A glycine, exposed on a helix with no side chain to cover its backbone, lay at the heart of the binding site on the methylated-DNA--protein-cysteine methyltransferase from Bacilli. The starting design was a 65-residue minibinder with an acidic N-terminal loop and two helices.

Target sequence: MEYKSYYDSPVGRLELLSDGVSLTAVLFENQQGDGTREENTSLAIFREATQWLDAYFKGDNPEITIPLKPTGSHFQQCVWNELRQVPYGTLTTYGAIAKKVGKVLDKPKMSAQAVGGAVGSNPLSIIVPCHRVVGKTGSLTGFGGTINNKIKLLELENIDMSKLYIPKHSTKP

Starting binder sequence: GDFDDFDFDDDDYFDPEATLEFFAQTMGELRQILRNGKISRREFRNQFRTYVEFFLAFLEALLNQ

The predicted pose of the binder on its target:
Amino acid sequence: MEYKSYYDSPVGRLELLSDGVSLTAVLFENQQGDGTREENTSLAIFREATQWLDAYFKGDNPEITIPLKPTGSHFQQCVWNELRQVPYGTLTTYGAIAKKVGKVLDKPKMSAQAVGGAVGSNPLSIIVPCHRVVGKTGSLTGFGGTINNKIKLLELENIDMSKLYIPKHSTKP
Amino acid sequence: GDFDDFDFDDDDYFDPEATLEFFAQTMGELRQILRNGKISRREFRNQFRTYVEFFLAFLEALLNQ
Repeated sequence: MEYKSYYDSPVGRLELLSDGVSLTAVLFENQQGDGTREENTSLAIFREATQWLDAYFKGDNPEITIPLKPTGSHFQQCVWNELRQVPYGTLTTYGAIAKKVGKVLDKPKMSAQAVGGAVGSNPLSIIVPCHRVVGKTGSLTGFGGTINNKIKLLELENIDMSKLYIPKHSTKP
Repeated sequence: GDFDDFDFDDDDYFDPEATLEFFAQTMGELRQILRNGKISRREFRNQFRTYVEFFLAFLEALLNQ
């Protein structure tokens, strides 16, 4: 059973999904469906998620006590677990994540490109901080939302944006 | 698009065989998860689209060696 609720935010209207117990997705507008699923907002998990998002968008660094259950492959789950460790207000790279995942999976030659796909496919935007992952040279690519939303999240976290750049061929609004 | 802008770390190992392996494994598992009704068609499409974008960037990097 899948439930949904909506949250109005500085990065647009977010769609929250849950299995009734755990949060399974936080989706930007470009990731949302055609709106055929009816809202079912009375669940405690959506109140908890809303409280977390309220604090986050006020500029706080709230602790994640919400049960999270993203659906994905074993490899994706390993990558997302490492993403959860990236501290608020810090950046990491696809290569750095690949090294950590490689250690967990006993694969010392973990590909940064394979990790990029898992980072970009993160269904729990913001709470699992895929927006904190950048290219080694500061490229703002690889974010499943839009680059504009990635910039807004990083600015909210007081990231030094001076070494980051928008790739010339990125077209996601 | 997005796949044109993927930035690889020079200090990281670039391994095309491992990249293809993890892509194939992830797609196979996602297909099974979809078949078993554990994700919606929308969520599968979102994740699939993202992987295709990175796969095209990977192919472009491989072809320019």

That glycine, target G117, was covered by binder Y51 and F54 from helix 2. All structures and binding changes described here were computed, and none was measured experimentally.

## Candidate 1: D7E, N46E

Binder D7, in the loop, hydrogen-bonded to target T137 and touched S139, while N46 in helix 2 bonded to the target Q31 backbone. The variant was predicted to engage the target far less strongly than the starting design. E7 had no stable partner, and E46 touched Q31 without the hydrogen bond, plausibly because a carboxylate cannot donate one as an amide can.

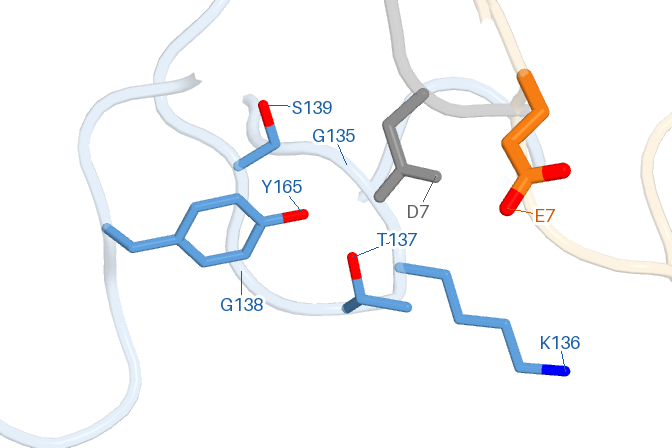
D7E near target T137 and S139, with the old side chain gray, the new one orange and target residues blue. Here and below, any dashes link polar atoms that lie close in one sampled model; the text follows the consensus of the predictions, so the two can differ.

## Candidate 2: L30E, E43A

Binder L30 in helix 1 rested against target Q76, and E43 in helix 2 grazed target L27 and P123. The modelled variant was a much weaker binder. E30 hydrogen-bonded to Q76, but binder Q47 lost its own bond to that residue, suggesting that the new carboxylate disrupted a useful pairing.

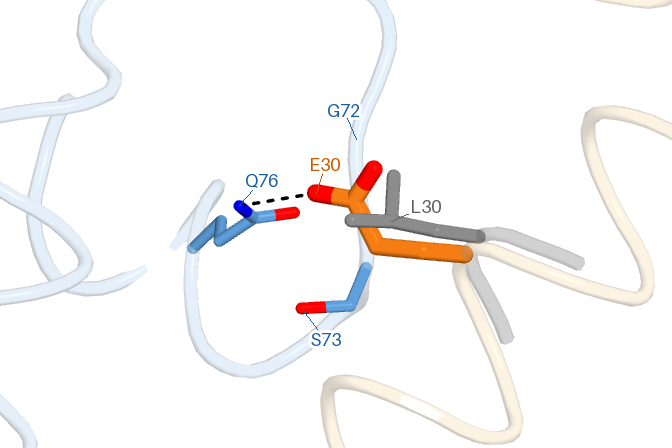
L30E beside target G72, S73 and Q76.

## Candidate 3: D9S, E29D, Q47M, Y51F

Binder D9 touched target K136, and E29 bonded to the target H74 backbone. In helix 2, Q47 hydrogen-bonded to target Q76 and the T71 backbone, and Y51 to the target A118 backbone. The predicted verdict was strongly unfavorable. No reliable binding pose emerged. Removing the polar groups at 47 and 51 may have contributed, although neither change was isolated.

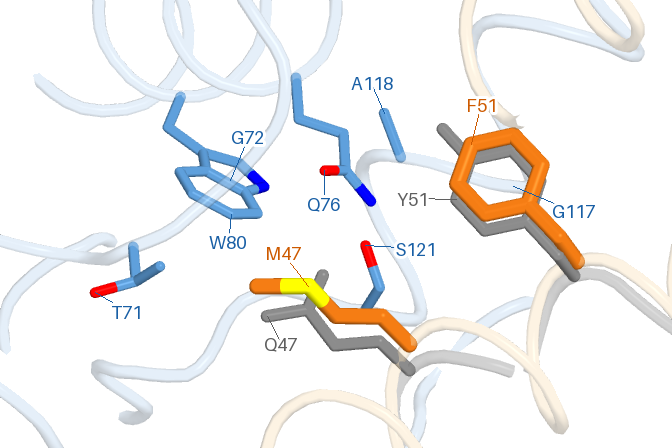
Y51F and Q47M with target T71, Q76, A118 and S121.

## Candidate 4: D5E, L30F

Binder D5 hydrogen-bonded from the loop to the target H169 backbone, and L30 lay against target Q76. This pair gave a large loss in computed affinity. The binder could not be placed with confidence, so crowding of Q76 by the phenyl ring remained a conjecture.

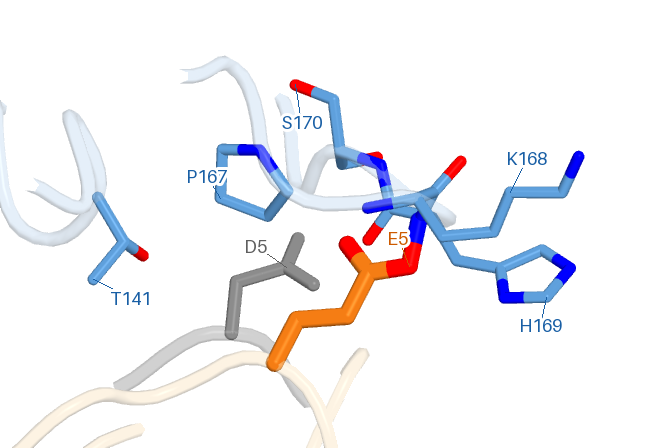
D5E near target P167, K168 and H169.

## Candidate 5: D5N, R42H

Binder D5 held the target H169 backbone, while R42 in helix 2 formed a salt bridge with target E15 and touched Q32. The prediction was a gain, and the variant became the running best. N5 made a backbone hydrogen bond with target S139 and touched P167, and H42 bonded to the backbone of target Q31 and G33. These neutral contacts may have suited the site better than the charged ones, but the two contributions could not be separated.

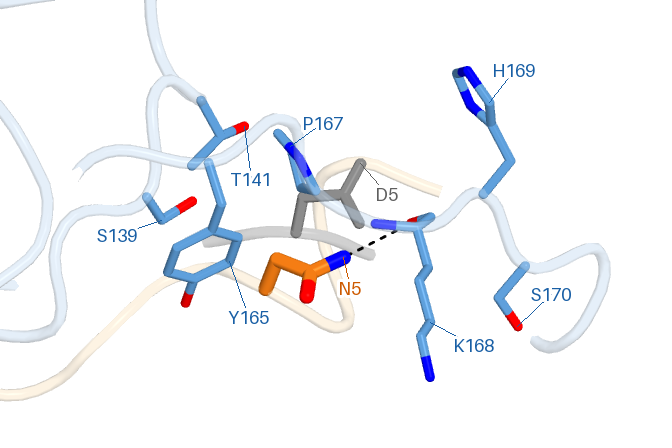
D5N among target S139, P167 and H169.

## Candidate 6: D15L, Y51R

Binder D15, in the loop, only brushed target K109, whereas Y51 lay across target Q76, G117, A118 and S121. The variant was predicted to bind far less strongly than the running best. It had no dependable pose, perhaps because arginine brought a charge onto a closely packed patch with no acidic partner.

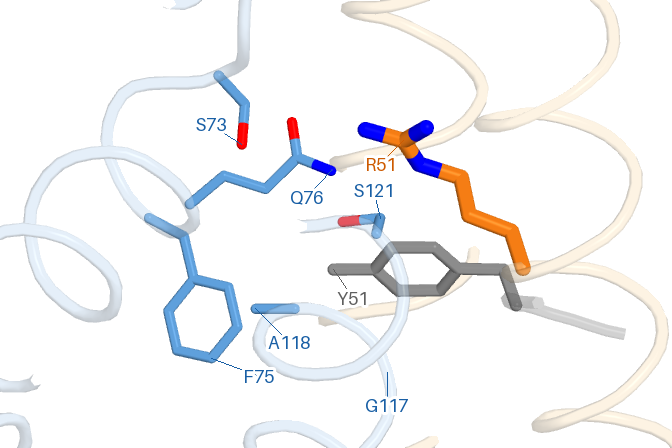
Y51R facing target Q76, G117, A118 and S121.

## Candidate 7: D15S, E29M

Binder D15 skimmed target K109, and E29 in helix 1 touched target S73 and bonded to the H74 backbone. As modelled, the variant was a much weaker binder. Its placement was uncertain, and the contacts offered no clear explanation.

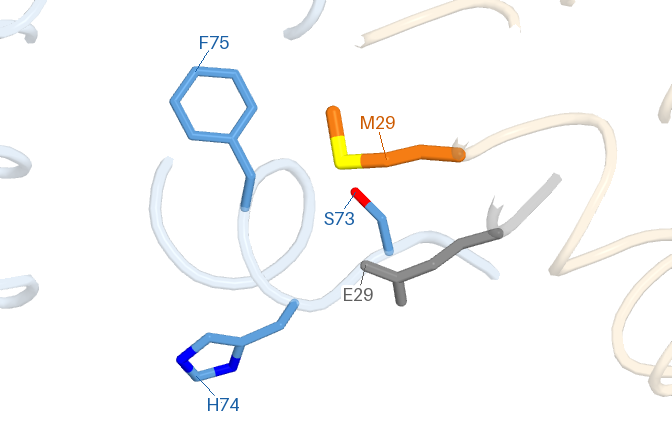
E29M beside target S73, H74 and F75.

## Candidate 8: D4G, N5D

Binder D4 had no persistent contact, and N5 engaged target S139 and P167. The computed verdict was neutral, so the running best was retained. The G4 backbone bonded to target T141, and D5 to the backbone of target K168 and H169, while binder D2 also reached the target. The loop apparently had alternative arrangements of similar value.

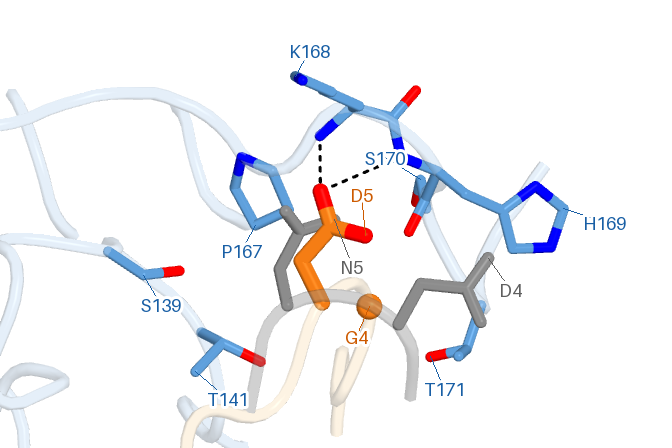
N5D and D4G near target T141, K168 and H169.

## Candidate 9: F6L, T50H

Binder F6, in the loop, leaned on target Y94, and T50 in helix 2 sat over target G120 and S121. The result was a loss in predicted affinity. L6 left Y94 and scarcely reached target T141, while H50 touched target S121 and G144. Lost aromatic packing or extra bulk over the target helix could have been responsible.

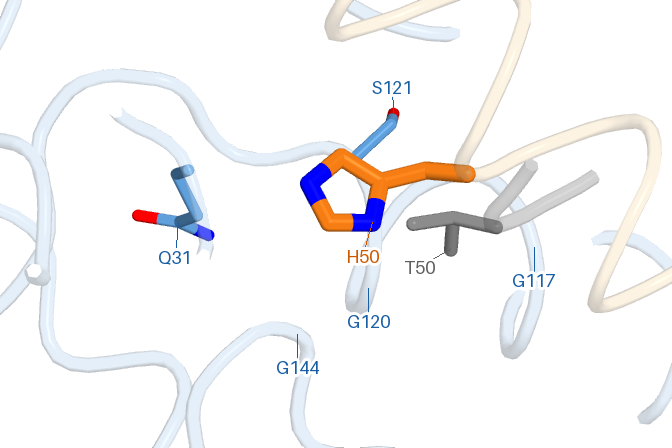
T50H with target G120, S121 and G144.

## Candidate 10: D15F, E21K, F22I, F54L

Binder D15 and E21 made little or no contact. F22 in helix 1 nestled among target F75, L105, K107 and M110, and F54 covered target G116, G117, G120 and G142. The predicted binding call was a loss. The pose shifted, with I22 touching target F75, M110 and A114, L54 making only marginal contact, and F15 and K21 unengaged. The smaller aliphatic side chains probably covered these surfaces less well.

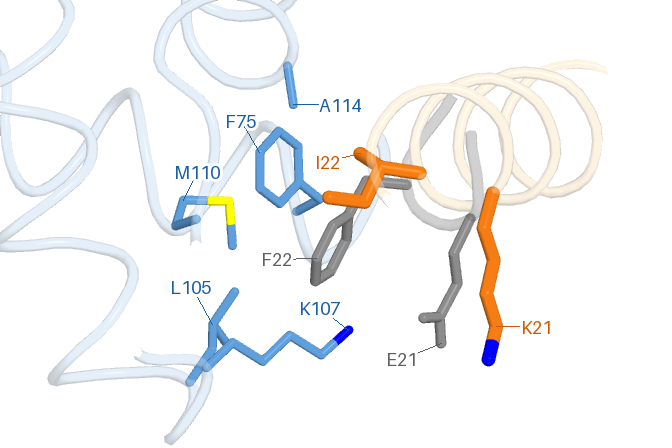
F22I and E21K near target F75, M110 and A114.

## Candidate 11: D4E, H42N, Y51M, F54W

Binder D4 was free, and H42 bonded to the backbone of target Q31 and G33. Y51 bonded to target A118, and F54 lay on the target's glycine patch. The variant was predicted to engage the target more strongly than the running best, and replaced it. W54 spanned target Y94, G116, G117 and G142, while M51 touched only G117. N42 kept the Q31 bond, E4 grazed target T141, and binder F23 gained packing against target Q113 and A114. A broad indole on exposed backbone, next to a flexible methionine, may have improved the fit, although no single substitution could be credited.

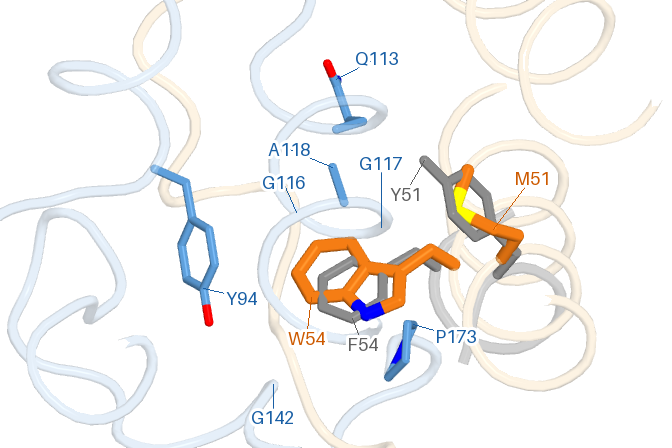
F54W and Y51M over target Y94, G116, G117 and G142.

## Candidate 12: F8L, E43D, Q47M, M51F

Binder F8 touched target Q113, E43 made only glancing contacts, and M51 rested on target G117. Q47 bonded to target T71 and Q76 and lay against W80 and S121. The modelled variant appeared to be a far weaker binder. No credible pose was found. It shared M47 and F51 with candidate 3, which cast suspicion on those residues without distinguishing between them.

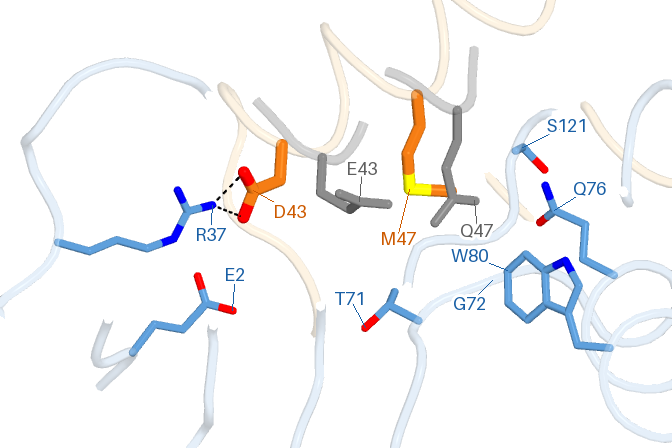
Q47M and E43D with target R37, T71, Q76 and W80.

## Candidate 13: D10E, A61R

Binder D10, in the loop, touched target K136, and A61, late in helix 2, had no lasting contact. The predicted verdict was neutral, and neither substitution was kept. E10 left K136, which formed a salt bridge with binder D9, and R61 hydrogen-bonded to target Q113. These peripheral exchanges may have balanced out.

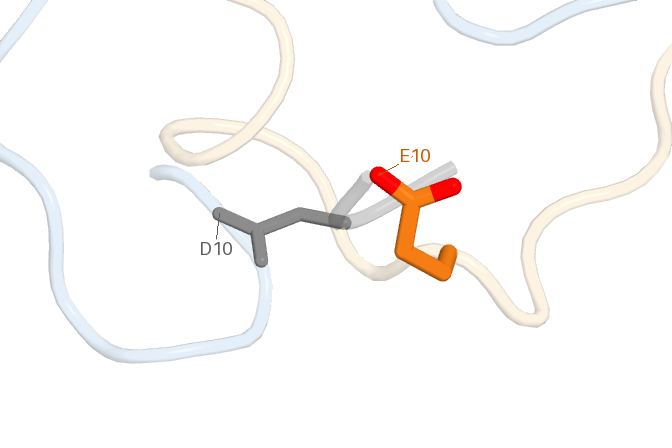
D10E, with the old binder laid onto the new pose and no target residue near enough to draw.

## Candidate 14: D12Y, Y13W, W54T, E60S

In the binder loop, D12 touched target G95 and Y13 touched target K109. W54 covered target Y94 and the glycine patch, and E60 was free. Computed affinity was essentially unchanged, and the running best stood. T54 retained only target G117, but Y12 reached target A98, K99 and M110. W13 stayed on K109, and S60 remained free. New loop packing may have offset the loss of the indole at 54.

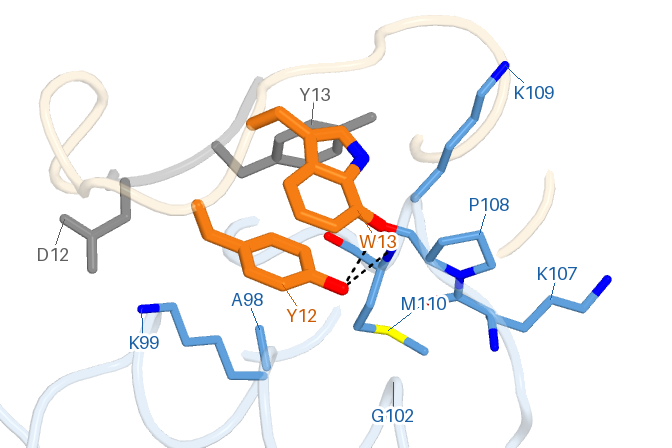
D12Y and Y13W beside target A98, K99, K109 and M110.

## Candidate 15: F3Y, N46F

Binder F3 lay on target G142, and N46 bonded to the target Q31 backbone. The prediction was no real change, so the pair was not adopted. Y3 merely brushed target H169, whereas F46 settled against target Q31, S121 and N122, where wider packing seemingly compensated for the hydrogen bond.

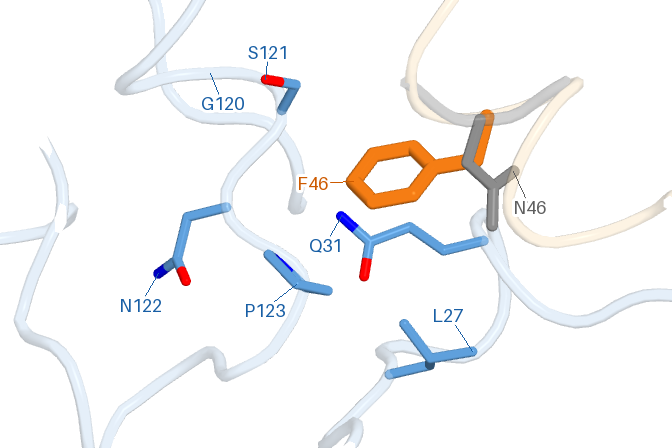
N46F against target Q31, S121 and N122.

## Candidate 16: Q47E, E60K

Binder Q47 bridged target Q76 and the T71 backbone, while E60 had no stable partner. The variant was predicted to engage the target far less strongly than the running best. The pose moved, and E47 kept only the Q76 bond, while binder T19 and F23 lost packing. Since K60 also lacked a partner, the likelier cause was replacing an amide donor with a charged acceptor at 47.

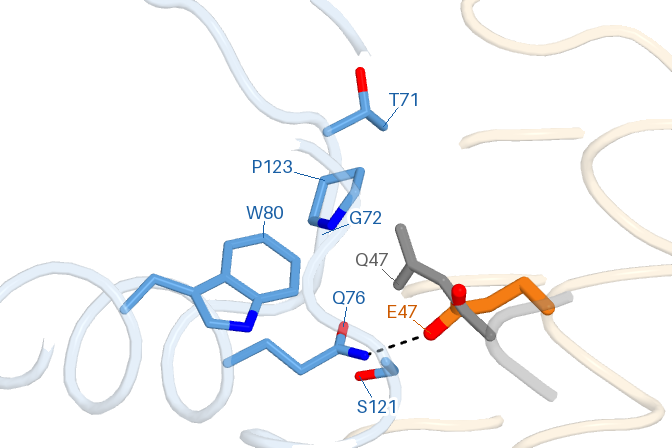
Q47E among target T71, Q76, W80 and S121.

## Candidate 17: E4H, A18I, E29D, A57G

Binder E4 and A18 lightly touched target T141 and K109, respectively. E29 bonded to the target H74 backbone, and A57 was free. The modelled variant seemed no different as a binder and was not carried forward. I18 met K109, H4 grazed target H169, and G57 stayed free. D29 touched target S73 without the H74 bond, suggesting that this bond was dispensable or compensated.

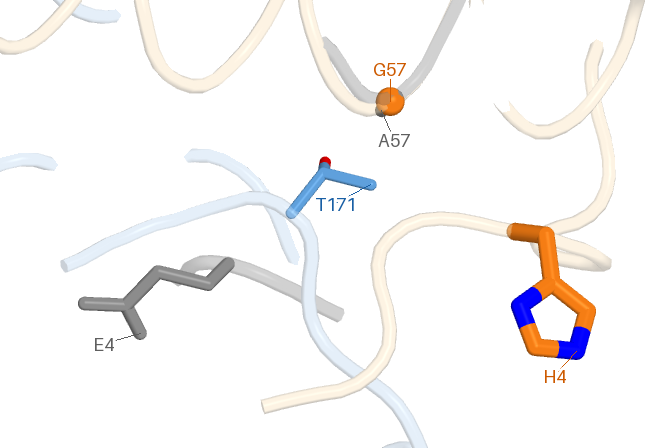
E4H and A57G with target T171, the old binder laid onto the new pose.

## The final design and the target's preferences

The best design was candidate 11, predicted to bind far better than the start. Its net substitutions were D4E, D5N, R42N, Y51M and F54W.

Final binder sequence: GDFENFDFDDDDYFDPEATLEFFAQTMGELRQILRNGKISRNEFRNQFRTMVEWFLAFLEALLNQ

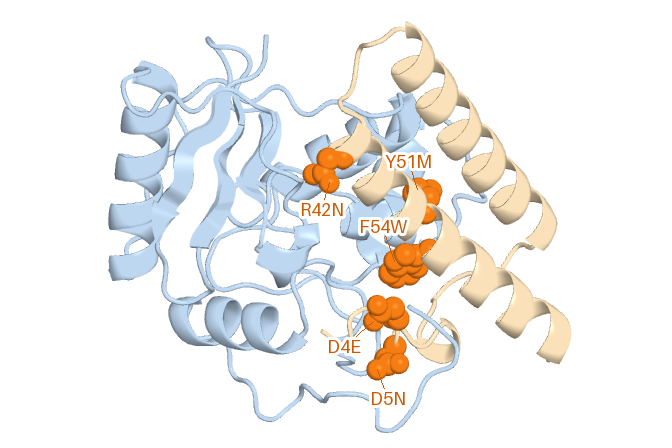
The final complex, with the target pale blue, the binder pale orange and side chains that differ from the start as orange spheres.

Because substitutions always came in groups, preferences at single positions remained inferences. The predictions most consistently favored glutamine at binder position 47, bonding to target T71 and Q76, with leucine at 30 against the same Q76. Over the target's glycine-rich helix they favored a compact T50, methionine or tyrosine at 51, and an aromatic residue at 54, although threonine there was tolerated alongside added loop packing. Binder F22 covered target F75 and M110, several other phenylalanines surrounded target Q113, and a neutral hydrogen-bonding residue at 42 suited the target Q31 backbone.

Binder positions 4, 10, 12 and 13 accepted change, as did 46 with phenylalanine and 29 with aspartate. The predictions disfavored candidates carrying glutamate at 30, 46 or 47, methionine at 29 or 47, arginine or phenylalanine at 51, larger residues at 30 or 50, or aliphatic replacements for F6 and F22.